The target is a response regulator receiver domain-containing protein from Mucilaginibacter.

Target sequence: MLAVLKTVLVVEDDHDIRELIVFILEAEGYEVASLDSGREVMLTVQRTSPDMLLLDVRLGDMDGRDICKALKSSPATSQMPVMIVSATHGWGTRHEKQCMADDYLAKPFDVTDLLVRVSDLVNRASA

Starting minibinder sequence: NREALFEAARQLAMILIRARELAESGDEEAIEEVLDDAEELEDEVDEADEDDDDDDFDRIREMVERLIRVLREMLENFEANQ

This is the structural model for those sequences.
């Protein structure tokens, strides 16, 4: 019997980038769910308990860093690893330190770097 | 071939992000360079898919073809505005 696969929730509003990230993670053997906005993230995390969240900063009318802060402030979700993905200029604003993300990935990203970081985060809970 | 698949995905990720930035900037010469990269990637995917058994190559091919169409439309718009 196969063990339960690791599940990654991907939140990215750009259709093509989201499809590519989902493709990469599925090809590596993860179960992947995705959202095209930040509006359903909290409910989806509560319903499905993914092993980690990959969360873009710019999500239309929402900022992924605010969503990350909300998740880390709630006892029910604070232990779930969150990786922030950022392509934002203006890096002088409040940054990932204030959202308490577990890791960060810059756009454009290297596929190997993405996969190594995802593996590190999803395997923390098994220690 | 998983290494070829991940190399194609890496190239596509770089091209997609560049193409999105170029749609806002209007740099026609840079768009032509990105289109050349995308067309070269299409050829590489077609060559790697000669084993004819992997839905993953079909998926990445569709993504590349869609990107090429978008880039060609961008160039047509710039040429019309010359």
């Amino acid at each position: 019997m196969l063990a339960v696969l690791k599940t990654v929730l991907v939140v990215e509003d750009d259709h093509d980038i989201r499809e590519l990230i989902v493709f990469i993670l599925e090809a590596e053997g993860y179960e992947v769910a995705s959202l095209d906005s930040g509006r359903e993230v909290m409910l989806t995390v509560q319903r499905t308990s993914p092993d980690m969240l990959l969360l873009d900063v710019r999500l239309g009318d929402m900022d992924g860093r605010d969503i990350c802060k909300a998740l880390k402030s709630s006892p029910a979700t604070s232990q779930m690893p969150v990786m922030i993905v950022s392509a934002t200029h203006g890096w002088g604003t409040r940054h990932e330190k204030q959202c308490m993300a577990d890791d960060y990935l810059a756009k454009p990203f290297d596929v190997t770097d993405l996969l190594v970081r995802v593996s590190d985060l999803v395997n923390r809970a098994s220690a | 071939n998983r290494e070829a698949l991940f190399e194609a995905a890496r190239q596509l990720a770089m091209i997609l992000i560049r193409a999105r930035e170029l749609a806002e900037s209007g740099d026609e010469e840079a768009i032509e360079e990105v289109l050349d990269d995308a067309e070269e990637l299409e050829d590489e995917v077609d060559e790697a898919d000669e084993d004819d058994d992997d839905d993953d190559f079909d998926r990445i091919r569709e993504m590349v073809e869609r990107l090429i169409r978008v880039l060609r439309e961008m160039l047509e718009n710039f040429e019309a505005n010359q």

All structures and binding outcomes described here were predicted by computation, and none was measured.

## Round 1: L16Y

The edit L16Y, in helix 1 of the binder, was predicted to be damaging. Leu16 had rested against the target's Asp16, and with tyrosine in its place the binder could not be positioned reliably. The rigid aromatic ring may have been too bulky for this spot. The starting design remained the current lead.

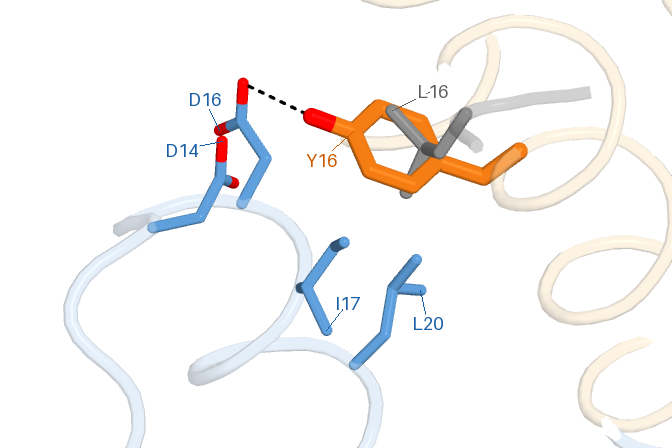
L16Y near target Asp14, Asp16, Ile17 and Leu20, with the old side chain in gray, the new one in orange and target residues in blue. Only one of the repeated predictions is pictured each time, with dashes for its possible hydrogen bonds; only those that persist from model to model count as bonds in the text.

## Round 2: D56N

D56N, in helix 3, was predicted to be tolerated, but brought no gain and was not kept. Aspartate and asparagine both lay against the target's Phe23. They are almost the same shape, so the negative charge probably mattered little to this contact.

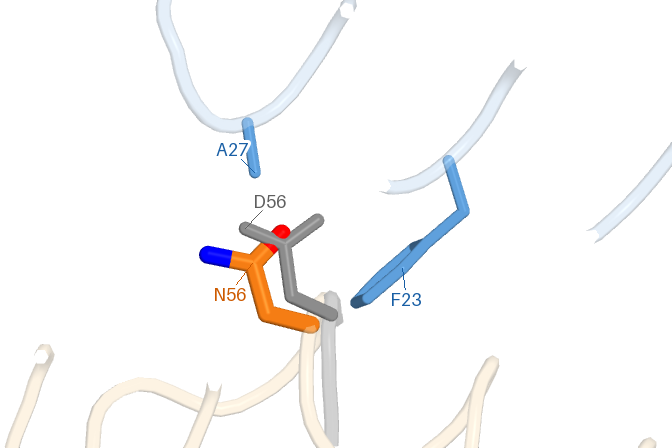
D56N beside target Phe23 and Ala27.

## Round 3: I17V

The calculation was indifferent to I17V in helix 1. The binder's Ile17 had touched target Lys107 and Pro108, whereas valine, one carbon smaller, reached only Pro108. Losing the lysine contact had no evident cost, and the current lead stayed as it was.

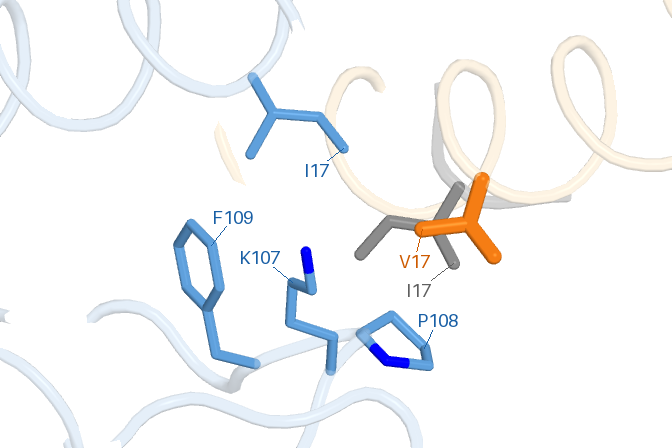
The binder's I17V with target Ile17, Lys107, Pro108 and Phe109.

## Round 4: I60K

I60K was strongly disfavored by the calculation. Ile60, in helix 3, had presented a branched hydrocarbon surface to the target's Phe23, and the lysine variant gave no dependable complex. A likely cause is the cost of drawing a charged group out of water and into a nonpolar contact.

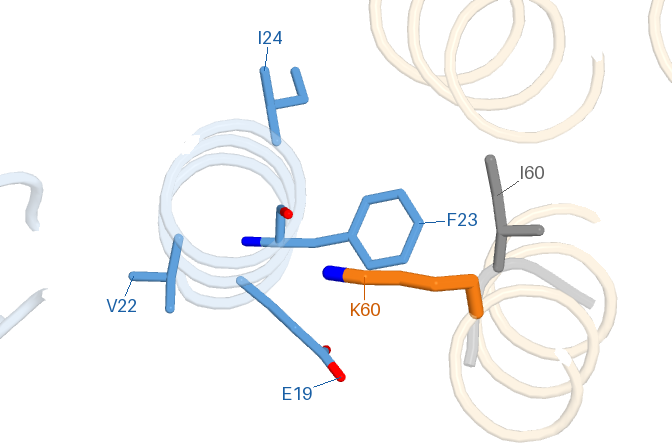
I60K overlaid on the earlier design's pose, with target Glu19, Val22, Phe23 and Ile24.

## Round 5: A9W

A9W was predicted to be severely damaging. The methyl group of Ala9, in helix 1, had sat against target Ile24, and with tryptophan the binding arrangement became uncertain. An interface alanine often marks a place where two helices approach closely, so there was probably no room for a double ring.

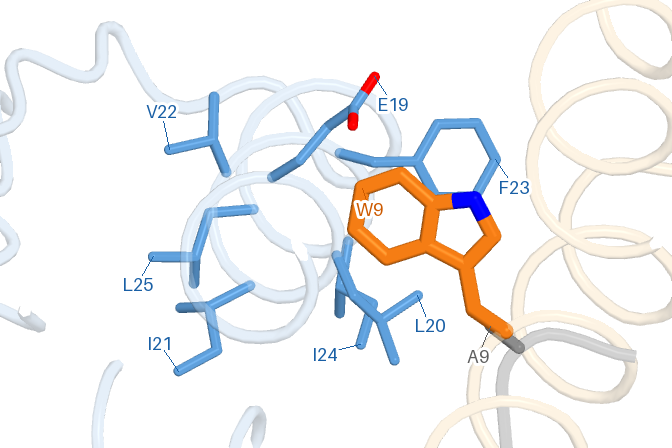
A9W overlaid on the earlier design's pose, with the target stretch from Glu19 to Leu25.

## Round 6: R10F

The calculation disfavored R10F, in helix 1. Arg10 had only grazed target Asp110 and Val111, while phenylalanine settled against Phe109 and Asp110. The added packing does not explain the decline, although a nonpolar ring might have shielded the aspartate from water without offering it a polar partner.

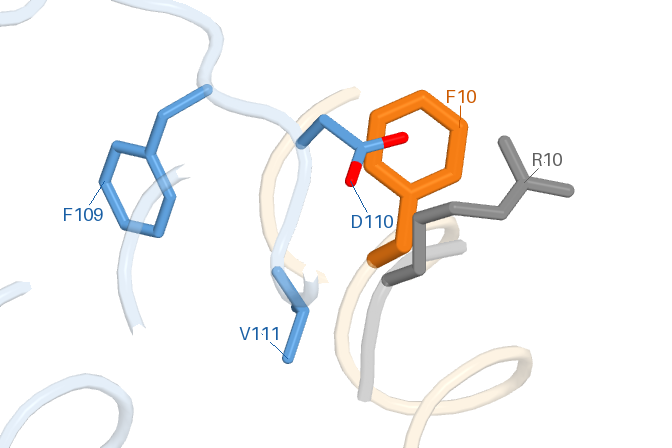
R10F next to target Phe109, Asp110 and Val111.

## Round 7: A9F

A9F was heavily disfavored by the calculation. Where alanine had fitted against target Ile24, phenylalanine left no trustworthy model of the complex. With two aromatic replacements faring alike, size seemed to be the constraint at position 9, however well a ring might suit an isoleucine chemically.

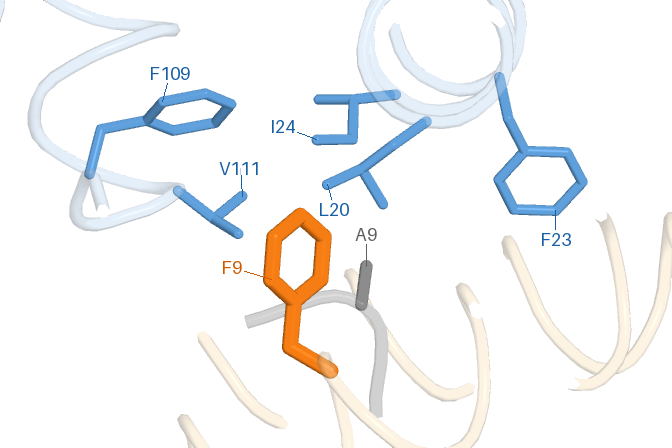
A9F among target Leu20, Phe23, Ile24, Phe109 and Val111.

## Round 8: A13K

A13K, in helix 1, was predicted to be highly damaging. Ala13 had contacted the target's Phe109, and the lysine variant found no convincing placement. Its charge would probably have pointed into hydrophobic surroundings with nothing to balance it. The starting design was still the current lead.

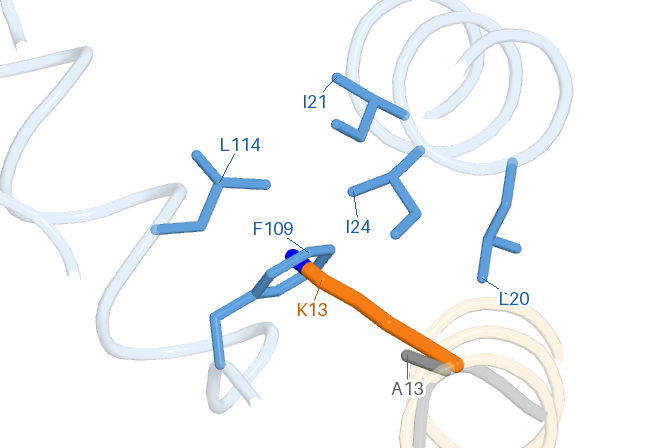
A13K overlaid on the earlier design's pose, with target Leu20, Ile21, Ile24, Phe109 and Leu114.

## Round 9: R10T

R10T was predicted to be strongly advantageous, and this variant became the current lead. In place of arginine's glancing contacts, Thr10 nestled against target Asp110 and formed a hydrogen bond to the backbone of Val111. Elsewhere, the binder's Ile17 gained a contact with the target's Ile17, and binder Arg59 lost its salt bridge to target Glu26.

Threonine holds a hydroxyl close to its own main chain, so it can bond to a nearby loop while giving up little freedom of movement. That may explain why it suited this site better than either long, flexible arginine or phenylalanine, whose side chain has no polar group.

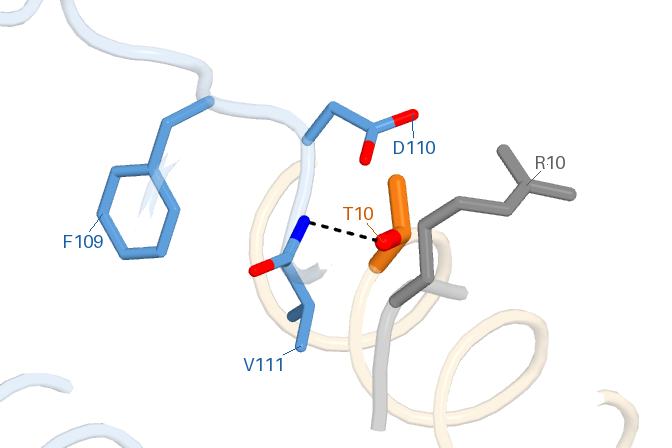
R10T next to target Phe109, Asp110 and Val111.

## Round 10: A13H/L16Q/L67T

The calculation favored A13H/L16Q/L67T, and all three edits were carried forward. Ala13 had reached only target Phe109, but His13 spread across Lys107, Pro108 and Phe109 and hydrogen-bonded to the Phe109 backbone. Gln16 retained leucine's contacts with target Asp16, Ile17 and Leu20 and added a hydrogen bond to the Asp16 backbone. Position 67, in helix 3, had no lasting contact with the target before or after. Binder Arg59 regained its salt bridge to Glu26, while the two Ile17 residues parted.

The new hydrogen bonds are a plausible source of the gain, though no single edit can be credited. Since histidine fitted at position 13, lysine's earlier trouble probably involved more than bulk.

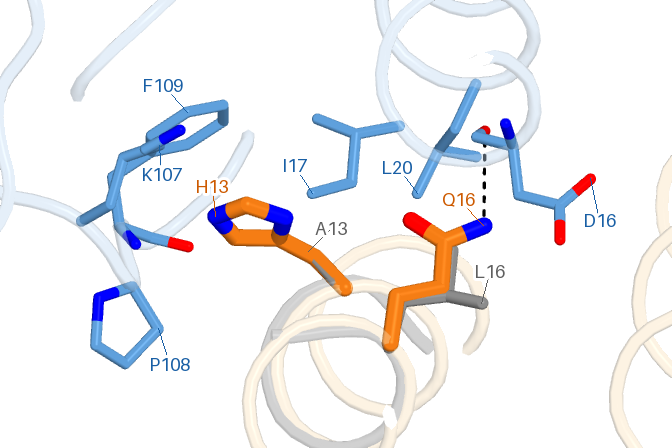
A13H and L16Q with target Asp16, Ile17, Leu20, Lys107, Pro108 and Phe109.

## Round 11: I17V

I17V, tried on the new background, was predicted to be advantageous and joined the current lead. Valine now preserved both of isoleucine's contacts, with target Lys107 and Pro108, and binder Arg66 gained packing against target Asp16. These small differences do not clearly explain the gain. The same edit had been neutral in round 3, which suggests that the intervening edits altered how helix 1 met the loop.

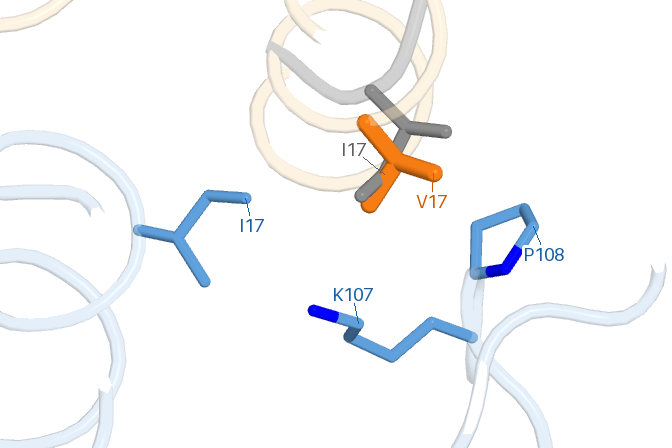
The binder's I17V with target Ile17, Lys107 and Pro108.

## Round 12: V70T

V70T, in helix 3, was neither favored nor disfavored by the calculation, and was not adopted. Valine and the similarly shaped threonine both just brushed target Asp16, so the added hydroxyl seemed to have little to do. Binder Arg66 exchanged its packing against Asp16 for a salt bridge to target Glu19.

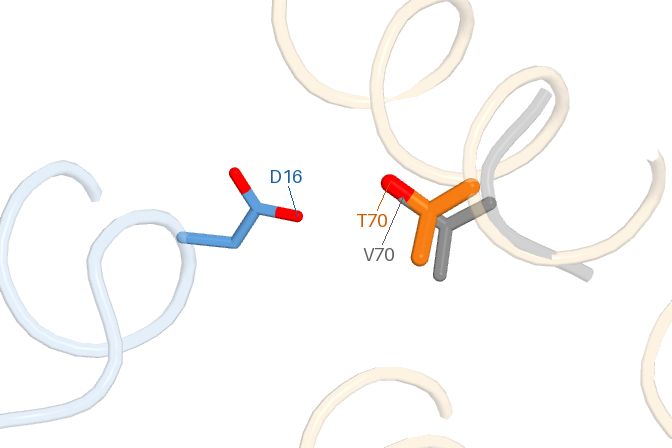
V70T near target Asp16.

## Round 13: L12P/D56N/R66Q

L12P/D56N/R66Q was predicted to be severely damaging. In the current lead, Leu12 touched target Leu20, Asp56 touched Phe23, and Arg66 formed a salt bridge with Asp16. The variant could not be placed with any certainty. Proline is the main suspect, because it lacks the backbone NH needed to continue a helix, and D56N alone had been harmless. L12P was never tested by itself, however.

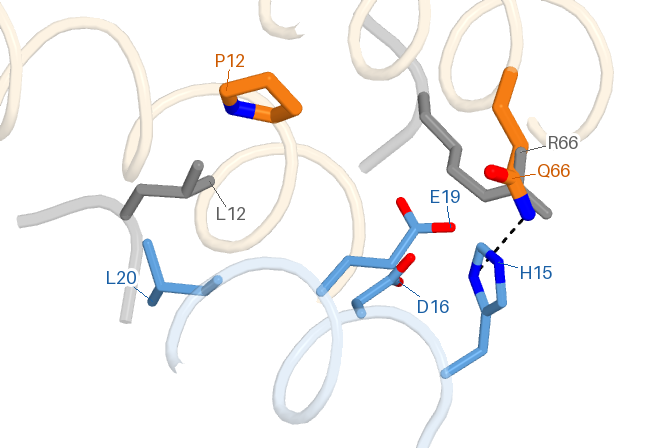
L12P and R66Q with target His15, Asp16, Glu19 and Leu20.

## Round 14: V17P

The calculation strongly disfavored V17P. Valine's contacts with target Lys107 and Pro108 vanished, and proline made no stable ones of its own. Binder Gln16 also lost touch with target Ile17 and Leu20, binder Arg20 moved a salt bridge from Glu12 to Asp14, and Arg66 gained one to Glu19. The disturbance at neighboring positions suggests that proline distorted this stretch of helix 1.

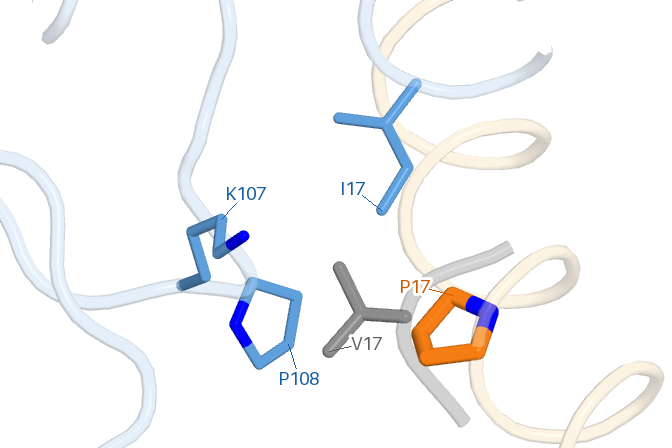
V17P with target Ile17, Lys107 and Pro108.

## Round 15: I15Y

I15Y was predicted to be tolerated without benefit, leaving the current lead unchanged. Neither side chain engaged the target consistently, so this helix 1 position probably faced away from the interface and had room for a ring. Binder Arg66 again traded packing against target Asp16 for a salt bridge to Glu19.

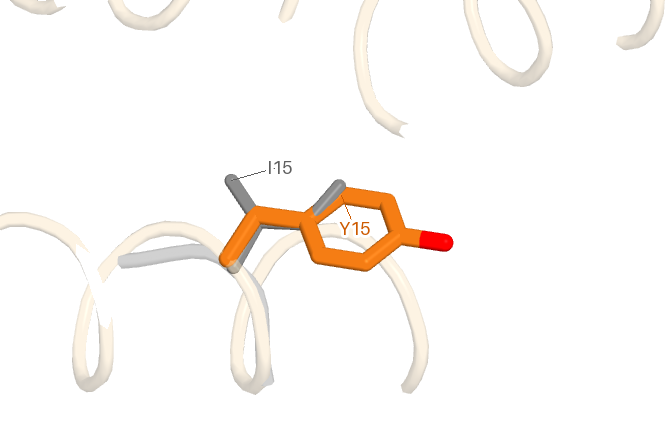
I15Y, with no target residue close enough to be drawn.

## Round 16: D58V/I60L/V70T

The helix 3 edits D58V/I60L/V70T were together predicted to be neutral, and were not kept. Position 58 stayed out of regular contact with the target, and Leu60 met target Phe23 as isoleucine had. Thr70 formed a hydrogen bond to target Asp16, while the salt bridge from binder Arg66 moved from Asp16 to Glu19. Set beside I60K, the result suggests that nonpolar character mattered more at position 60 than exact branching.

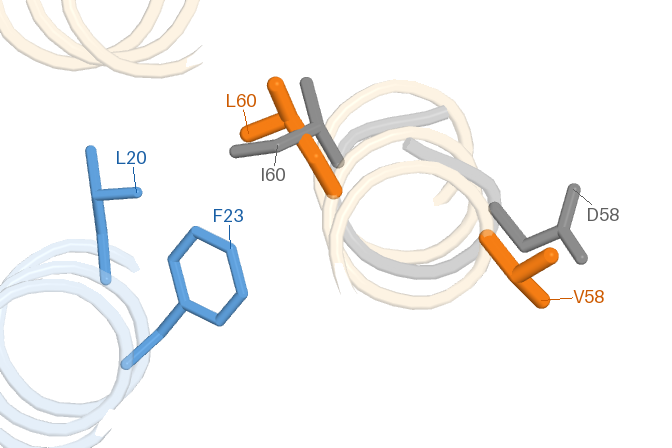
D58V and I60L with target Leu20 and Phe23.

## Round 17: D56N

D56N, repeated on the current lead, was again predicted to be tolerated and again left behind. Asparagine maintained the contact with target Phe23, and binder Arg66 swapped its packing against Asp16 for a salt bridge to Glu19. This neutral result made D56N a still less likely cause of the damage in round 13.

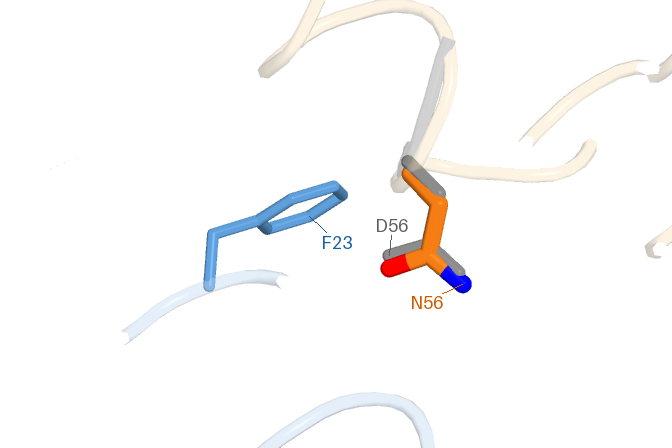
D56N beside target Phe23.

## Round 18: L5M/H13L/D56V

The calculation showed no preference between L5M/H13L/D56V and the current lead, which was retained. Met5 and Val56 both stayed against target Phe23. Leu13 gave up histidine's backbone hydrogen bond and its contact with target Lys107, kept Pro108 and Phe109, and reached target Ile17 and Leu20. Binder Gln16 lost its own hydrogen bond and its Leu20 contact, and Val17 lost Lys107. New hydrophobic packing may have offset the polar losses, but the effects of the three edits cannot be separated.

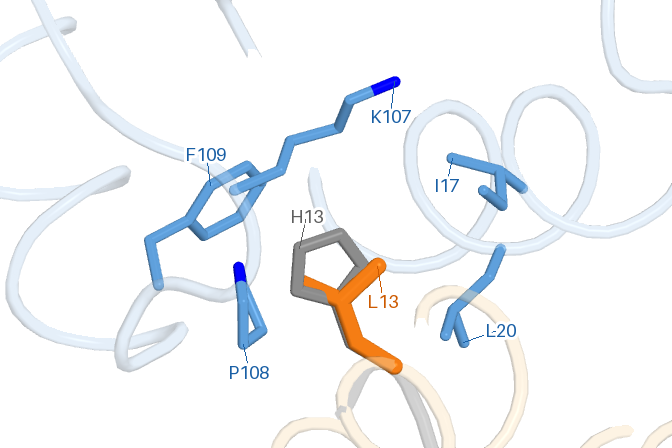
H13L among target Ile17, Leu20, Lys107, Pro108 and Phe109.

## Round 19: R66Q

R66Q alone was predicted to be tolerated, with no advantage, and was not adopted. Arg66 had lain against target Asp16 and formed a salt bridge with it, whereas glutamine scarcely reached that residue. The bridge therefore seemed dispensable, as ion pairs exposed to water often are. This also strengthened the case against proline in round 13.

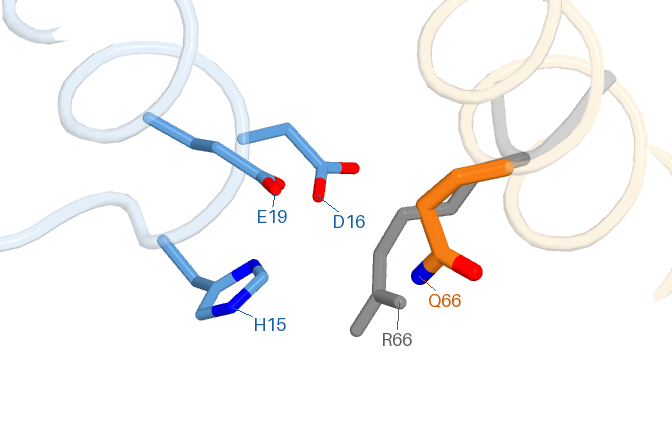
R66Q near target His15, Asp16 and Glu19.

## The resulting design and the target's preferences

The best design overall was the one reached in round 11. It carried R10T/A13H/L16Q/I17V/L67T and was strongly favored by the calculation over the starting design.

Final sequence: NREALFEAATQLHMIQVRARELAESGDEEAIEEVLDDAEELEDEVDEADEDDDDDDFDRIREMVERTIRVLREMLENFEANQ

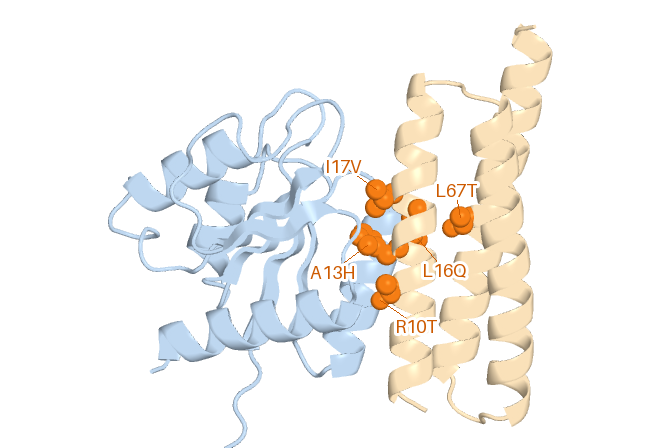
The whole final complex, with the target in pale blue, the binder in pale orange and the side chains that differ from the start as orange spheres.

The predictions favored a binder that covered the target's Leu20, Phe23 and Ile24 with nonpolar side chains, supplied here by Leu5, Phe6, Ala9 and Leu12 in helix 1 and by Ile60 and Met63 in helix 3. Position 9 did best small, and position 60 accommodated isoleucine or, alongside other edits, leucine.

Around that patch, the predictions favored polar side chains able to bond to the target's backbone. Thr10, bonded to Val111, was the clearest case. His13 and Gln16, bonded to Phe109 and Asp16, were favored as part of a group, and leucine at 13 was tolerated in another. With these in place, valine was preferred to isoleucine at binder position 17, against target Lys107 and Pro108.

Charged binder residues completed the modelled interface, with Arg2 pairing with target Glu28, Arg20 with Glu12 and Asp13, Glu24 with Arg58, and Arg59 with Glu19, though none was edited to test its worth. Binder positions 15, 56, 66 and 70 accepted substitutions without gain. The predictions argued against aromatic rings at binder positions 9, 10 and 16, lysine at 13 and 60, and proline within helix 1.